Reading a minibinder interface on a bacterial VOC domain protein

The target is a bacterial VOC domain-containing protein, and the sequence used here may be just one domain of it. Its binding site is a stretch of beta strands bordered by loops and a short helical segment, with both greasy and charged side chains on offer.

The target sequence is: MLDHVSLTVADLARAEHFYDAIFAALDVPKVGSDHADAWIGYGERSDADHPERSYFSVRLGPAPDDAPRRHYCFKASTRAAVDAFWQAGVTHGGFDLGAPGLRHYHASYYAAFLFDPDGNRIEAVCHRADAG

The starting design, a 71-residue minibinder, is: GYDGMTIADVESELADLRHDLARFQRKIERLKASSENYSRMIYAYKIAVEETKEQIAELEQVLAEKRAAAQ

Co-folded model of the target and the binder:
């Protein structure tokens, strides 16, 4: 559905420290940086052979004070990856917004929530049944 | 949806939300007491507080409805 999204941060080095850690916890590769355009990217760039890929970029830019409820949710393949995402975030300049655990949305919705260092909301979710 | 939740499930979710509310409020106070400027994060947590209050109000309504139906 989404080919790519981007968000802005006030301090790219601080954000890179955070996003490198949380995407490593989710097994999401770092796929680019461009110091001239002040951005970093994670995930997989689409091309003609792989049109289904998606990626997430972080750009230096104005603080998003008019979008405090903006929310990005990443898929995690396991519940352990959700746990690792949260732990990596809170130890790399992020802020706890919801510890790993089941949510009421459906029986297998296992998620954690963080603010990044600029207050952007980041979630990771695993939908797999525990014994599955 | 809340339709598949039992009264006990709703009570448990309310307890978790009230715990989160208190935790976010304490975090705001810790950030205010810091020598560093956390005004952006304080604002972000204040929004989370308002959302948590909205969720509590919604689930309190759900709980009242489920209790009435169980009479």
């Amino acid at each position: 559905m989404l080919d790519h999204v981007s968000l802005t941060v006030a301090d790219l080095a601080r954000a890179e420290h955070f996003y490198d850690a949380i995407f490593a916890a989710l097994d999401v590769p770092k796929v680019g940086s461009d110091h001239a355009d002040a951005w970093i990217g994670y995930g997989e760039r689409s091309d003609a052979d792989h049109p289904e890929r998606s990626y997430f970029s972080v750009r230096l830019g104005p603080a998003p004070d008019d979008a405090p409820r903006r929310h990005y949710c990443f898929k995690a393949s396991t519940r352990a990856a959700v746990d690792a995402f949260w732990q990596a975030g809170v130890t790399h300049g992020g802020f706890d917004l919801g510890a790993p655990g089941l949510r009421h949305y459906h029986a297998s919705y296992y998620a954690a929530f963080l603010f990044d260092p600029d207050g952007n909301r980041i979630e990771a979710v695993c939908h797999r049944a525990d014994a599955g | 949806g809340y339709d598949g939740m039992t009264i006990a499930d709703v009570e448990s979710e309310l307890a978790d939300l009230r715990h989160d509310l208190a935790r976010f409020q304490r975090k705001i106070e810790r950030l205010k007491a810091s020598s560093e400027n956390y005004s952006r994060m304080i604002y972000a947590y204040k929004i989370a507080v308002e959302e948590t209050k909205e969720q509590i109000a919604e689930l309190e309504q759900v709980l009242a409805e489920k209790r009435a139906a169980a009479q």

All structures and outcomes here come from prediction, and none has been measured.

On the target, the strands carry Phe95, Asp96, Leu97, Phe115, Gly119 and Arg121. Pro68 and Arg69 lie in the helical segment, and Ala63, His104, Pro117 and Asp118 lie in loops. The binder meets this surface mainly with two helices. Each mutant carries one or more replacements in the binder and is compared with the running best, initially the starting design.

What does p.Ala48Lys do in the binder's second helix? Computed binding goes down, and the starting design stays. Ala48 only grazes the target's Leu97 and Arg121. Lysine is long enough to pack against Leu97, but it brings a positive charge close to Arg121, and that repulsion is a likely cause of the loss. Elsewhere, the binder's Lys27 gains a salt bridge to the target's Asp96, while its Arg40 loses contact with the target's Ala63.

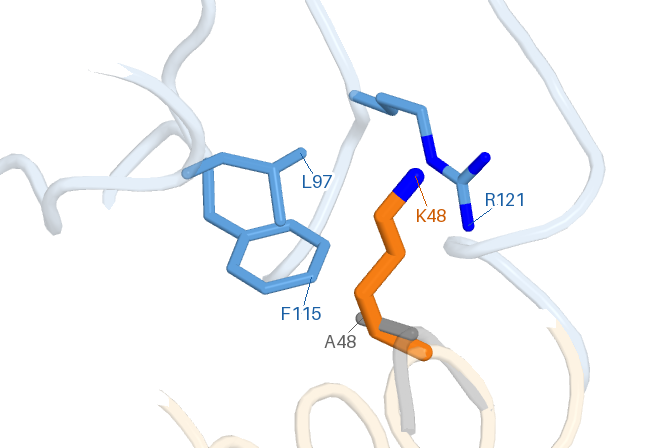
The p.Ala48Lys replacement near Leu97, Phe115 and Arg121, with the old side chain in gray, the new one in orange and target residues in blue. The close-ups each come from a single predicted structure, whose polar contacts are dashed; the discussion ignores those that don't recur across predictions.

How does p.Leu31Ala fare in the first helix? It is predicted to impair binding severely and is discarded. Leu31 has only a glancing contact with the target's Phe95, and the mutant yields no reliable bound structure. So light a contact hardly explains the loss. Leucine may help hold the binder's own helices together, a job for which alanine would be too small.

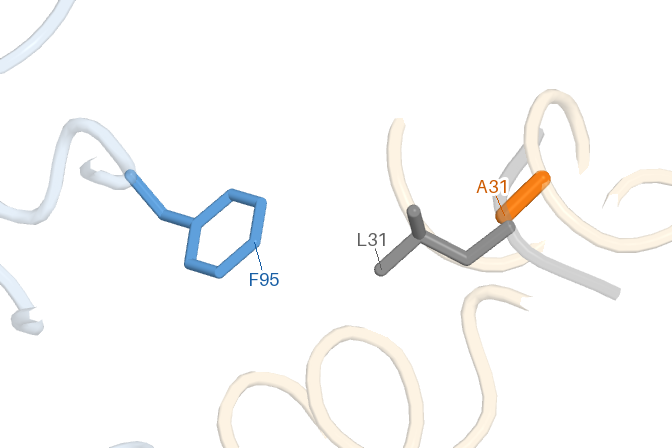
The p.Leu31Ala replacement beside the target's Phe95.

What about p.Asp9Glu/p.Arg30Glu, both in the first helix? The pair comes out ahead in the prediction and becomes the running best. Neither position has a stable contact with the target before or after, so the interface offers no explanation. Glutamate suits a helix better than aspartate does, and the binder becomes more negative overall. Either could matter, and neither replacement can be credited alone.

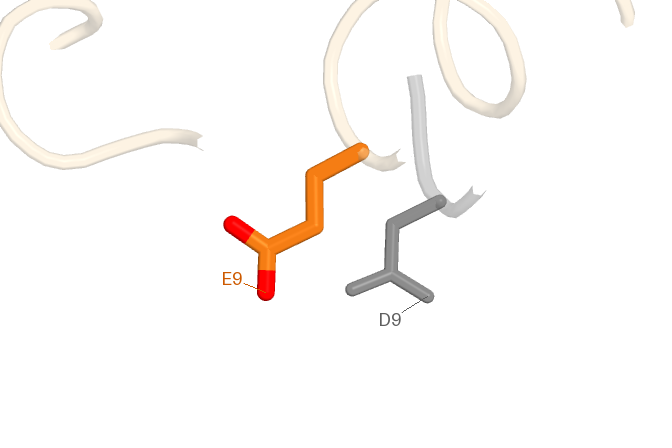
The p.Asp9Glu replacement, with no target residue close enough to be drawn.

What follows from p.Met41Ile in the second helix? Predicted affinity increases, and Ile41 is carried forward. Methionine lies across the target's Phe95, Phe115 and Gly119, whereas isoleucine keeps only Phe95. Touching more of the target is evidently not always an advantage. A compact, less flexible hydrocarbon side chain may simply sit more neatly against the phenylalanine ring.

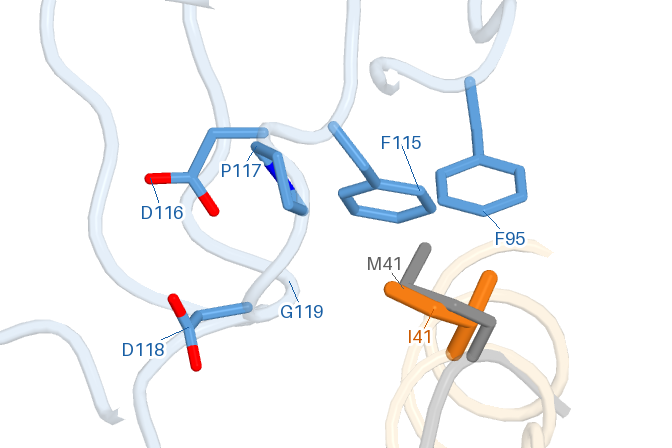
The p.Met41Ile replacement with the target's Phe95, Phe115 and Gly119 among the residues drawn.

Where does p.Tyr45Trp, a turn further along that helix, leave the design? It comes out far behind in the prediction and is not kept. Tyr45 packs against the target's Phe95 and Phe115 and hydrogen bonds to the backbone of Asp96. Tryptophan keeps both rings and adds Leu97, but loses the hydrogen bond.

The neighbors shift too. The binder's Tyr38 leaves the target's Phe95, while its Lys27 gains packing on Phe95, its Ile41 reaches Phe115 and its Arg23 bonds to the Asp96 backbone. These gains do not compensate, which suggests that tyrosine's size and hydroxyl are closely matched to this spot.

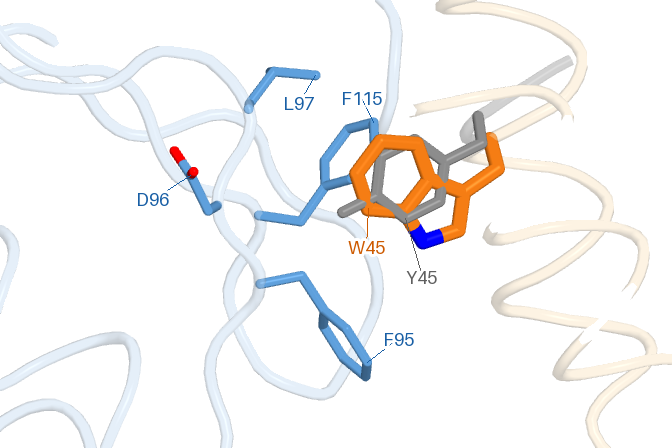
The p.Tyr45Trp replacement with the target's Phe95, Asp96, Leu97 and Phe115.

What is the effect of p.Ile41Tyr? Computed binding drops sharply, so Ile41 stays. Where isoleucine rests on the target's Phe95, tyrosine leaves the complex without a trustworthy structure. There are no new contacts to inspect, but a rigid ring with a polar tip may not fit a space that accepts isoleucine and methionine.

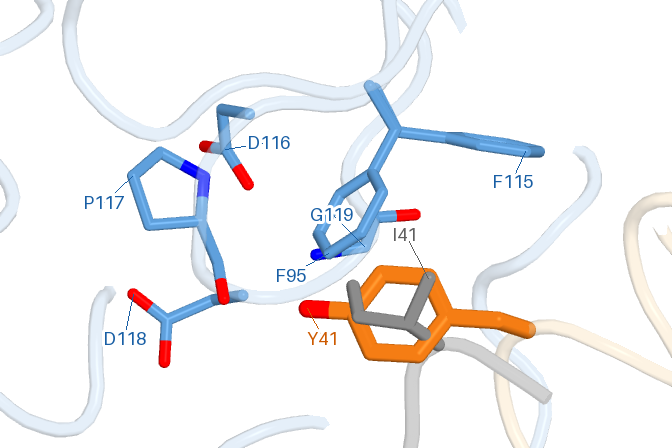
The p.Ile41Tyr replacement near the target's Phe95, Phe115 and residues Asp116 to Gly119.

And p.Ile41Gln at the same position? It is predicted to be strongly deleterious and is dropped. Glutamine still touches the target's Phe95 and even adds a hydrogen bond to the backbone of Pro117. Because it is close to methionine in size, polarity is the likelier problem. Partly burying an amide costs it favorable interactions with water, and the new bond may not repay that cost.

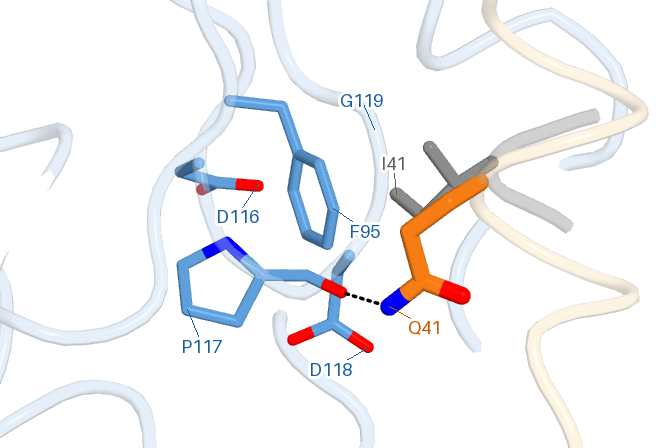
The p.Ile41Gln replacement with the target's Phe95, Pro117 and neighboring residues.

How does p.Ile41Met/p.Ile47Lys, both in the second helix, compare? Predicted affinity decreases, and the running best is unchanged. Met41 regains the target's Phe115 and Gly119. Ile47 packs against the target's Pro68 and Arg69, but lysine gives up both and merely brushes Arg121. The binder's Tyr43 and Ala44 also lose Pro68, while its Glu51 gains contact with Arg69.

Lysine looks poorly suited to a patch with arginines nearby. However, methionine at 41 has already trailed isoleucine in the prediction, so the share due to Lys47 is unknown.

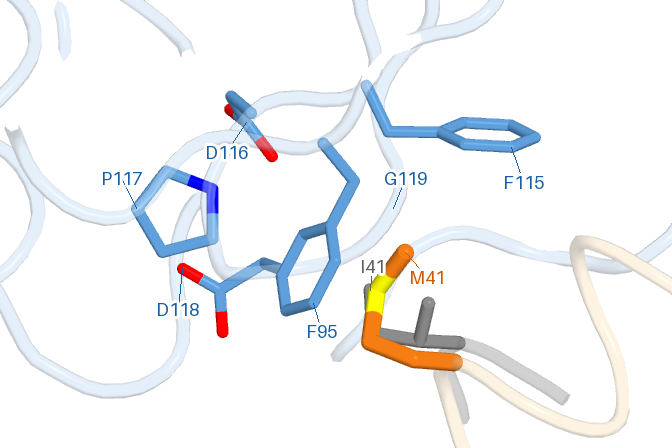
The p.Ile41Met replacement with the target's Phe95, Phe115 and Gly119 among the residues drawn.

What happens with p.Tyr45Pro? Computed binding goes down steeply, and Tyr45 is retained. No dependable complex is predicted. Proline has neither the aromatic ring that meets the target's Phe95 and Phe115 nor the hydroxyl to reach the Asp96 backbone. It also cannot donate a backbone hydrogen bond, so it may distort the binder's helix as well.

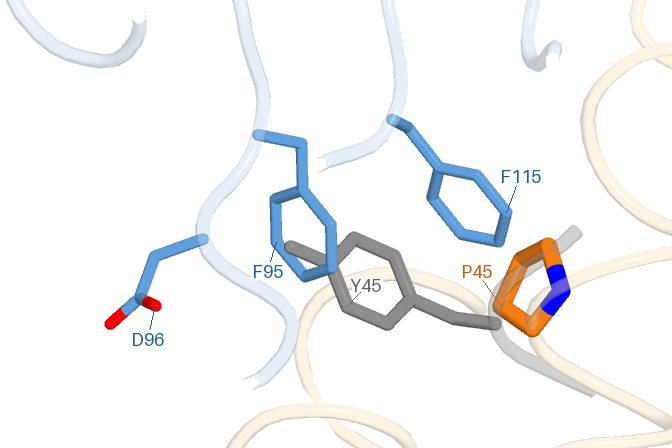
The p.Tyr45Pro replacement near the target's Phe95, Asp96 and Phe115.

What does p.Lys27Tyr do in the first helix? It is predicted to improve binding, and this mutant takes over as the running best. Lys27 only skims the target's Phe95, whereas tyrosine both packs against Asp96 and hydrogen bonds to it. The binder's Arg40 also gains a hydrogen bond to the backbone of the target's Ala63. Lysine might seem the natural partner for an aspartate, but a firmer ring probably provides a better packing surface and holds its donor group in place.

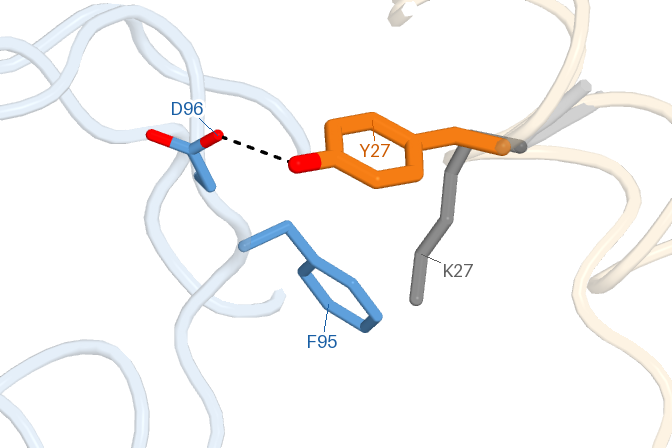
The p.Lys27Tyr replacement beside the target's Phe95 and Asp96.

How does p.Glu13Arg, earlier in that helix, turn out? It is predicted to be neutral and is not adopted. Glu13 packs against the target's His104 and hydrogen bonds to it, while arginine keeps only the packing. Since both the charge reversal and the lost bond are tolerated, this contact appears to ask for little specific chemistry.

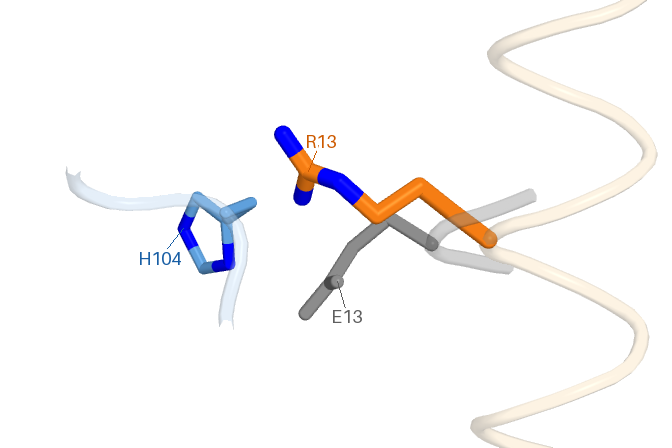
The p.Glu13Arg replacement next to the target's His104.

What comes of p.Ile41Ala? The mutant falls behind in the prediction, and isoleucine remains. Alanine still touches the target's Phe95, but the surroundings adjust. The binder's Arg40 loses its hold on the target's Ala63, its Tyr43 bonds to the Asp65 backbone and its Ala48 meets Phe115. Alanine probably underfills the space. The predicted loss is milder than with glutamine or tyrosine, consistent with a position that prefers nonpolar side chains of moderate size.

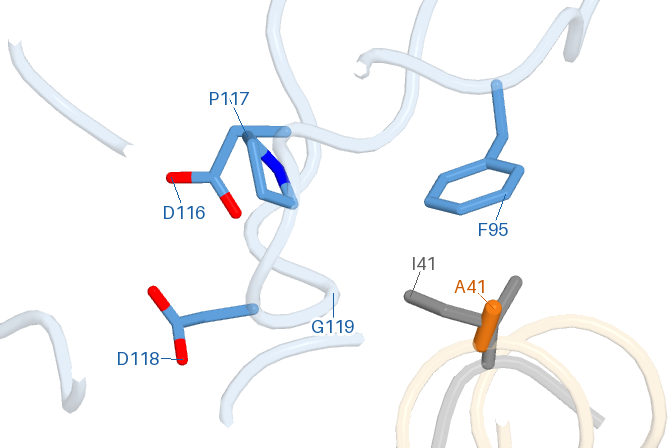
The p.Ile41Ala replacement near the target's Phe95 and residues Asp116 to Gly119.

What about p.Met5Tyr, in the loop at the binder's N-terminus? Computed binding stays about level, so Met5 is left in place. Both side chains pack against the target's His104, and tyrosine adds a hydrogen bond to its backbone. A bond between two loops at the edge of the site may be worth little more than the bonds to water it replaces.

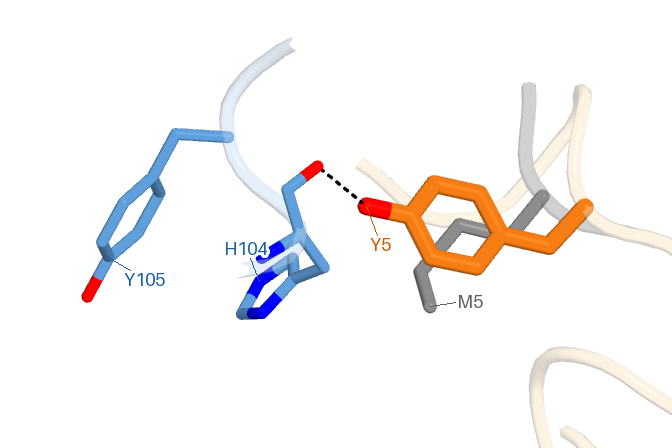
The p.Met5Tyr replacement with the target's His104 and Tyr105.

How does p.Tyr45Thr/p.Glu51Ala fare in the second helix? Predicted affinity decreases greatly, and the pair is set aside. No credible bound structure emerges. Threonine is too short to stand in for tyrosine against the target's Phe95, Phe115 and Asp96, and alanine cannot make Glu51's salt bridge to the target's Arg121. The other mutants at 45 make the loss of tyrosine a plausible cause, but the value of the salt bridge is not tested separately.

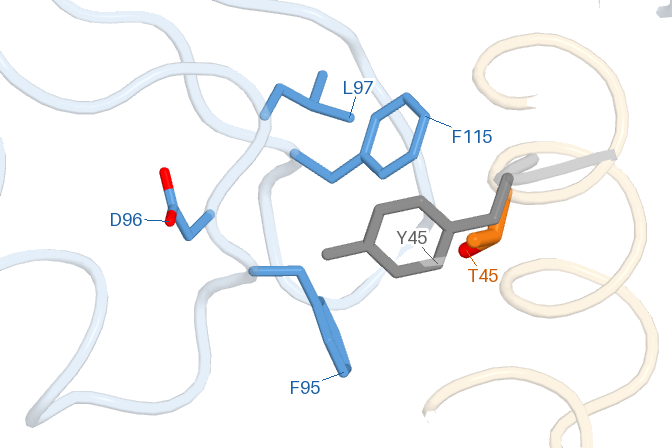
The p.Tyr45Thr replacement with the target's Phe95, Asp96, Leu97 and Phe115.

What is the result of p.Asp3Glu/p.Tyr27Asn, in the N-terminal loop and first helix? Together they are predicted to impair binding, and neither is kept. Position 3 has no lasting contact with the target in either form. Asn27 scarcely reaches the target's Asp96, losing tyrosine's packing and hydrogen bond, though the binder's Arg40 gains packing on the target's Asp118. The shorter side chain at 27 is the likelier cause, but an effect of Glu3 cannot be excluded.

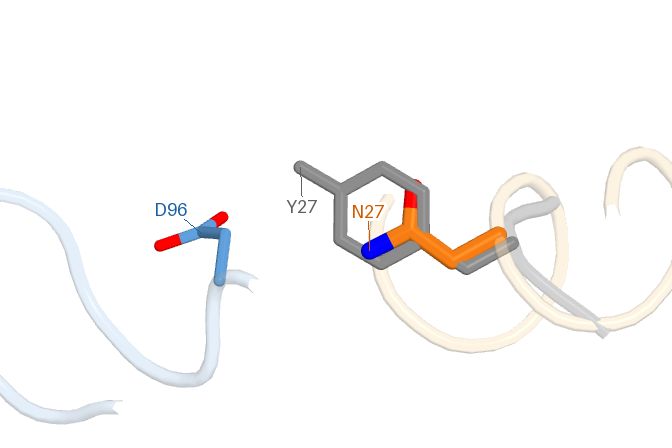
The p.Tyr27Asn replacement beside the target's Asp96.

What does p.Tyr43Glu do in the second helix? The prediction is essentially unchanged, and Tyr43 stays. Tyrosine packs against the target's Pro68, while glutamate finds no steady partner. The binder's Arg40 also loses its hydrogen bond to the backbone of the target's Ala63. Neither contact seems essential, which suggests that this bond is not the main source of the predicted gain from Tyr27.

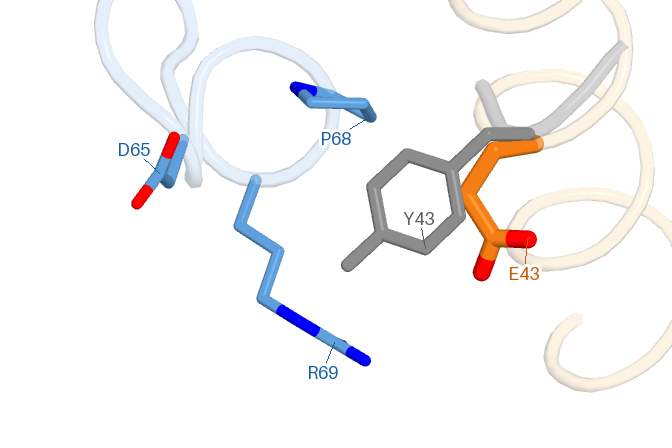
The p.Tyr43Glu replacement near the target's Asp65, Pro68 and Arg69.

The best design overall is p.Asp9Glu/p.Lys27Tyr/p.Arg30Glu/p.Met41Ile. Its predicted binding is far better than that of the starting design, and its interface is modelled with confidence.

Its sequence is: GYDGMTIAEVESELADLRHDLARFQRYIEELKASSENYSRIIYAYKIAVEETKEQIAELEQVLAEKRAAAQ

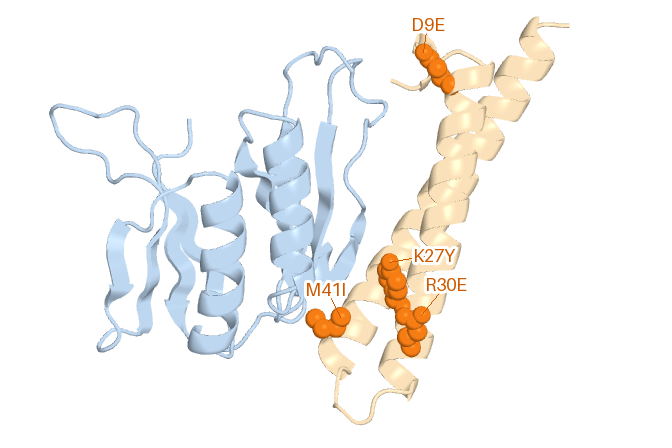
The whole final complex, with the target in pale blue, the binder in pale orange and the side chains that differ from the start as orange spheres.

For this target, the predictions favor a binder built around the strand residues Phe95, Asp96 and Phe115. They favor tyrosine at binder position 45 to cover both rings and bond to the Asp96 backbone, isoleucine at 41 against Phe95, and tyrosine at 27 against Asp96. Leu31 is worth keeping despite its slight contact, as is the Glu9 and Glu30 pair, whose predicted benefit remains unexplained.

The favored design also sets Ile47 against the target's Pro68 and Arg69, and forms salt bridges from Glu51 to the target's Arg121 and from Arg23 to its Asp96, though none of these is tested alone. Binder positions 5, 13 and 43 appear more forgiving. The predictions argue against a positive charge at 48 near the target's Arg121, against polar, aromatic or very small side chains at 41, and against giving up the tyrosine at 45, even for a larger ring.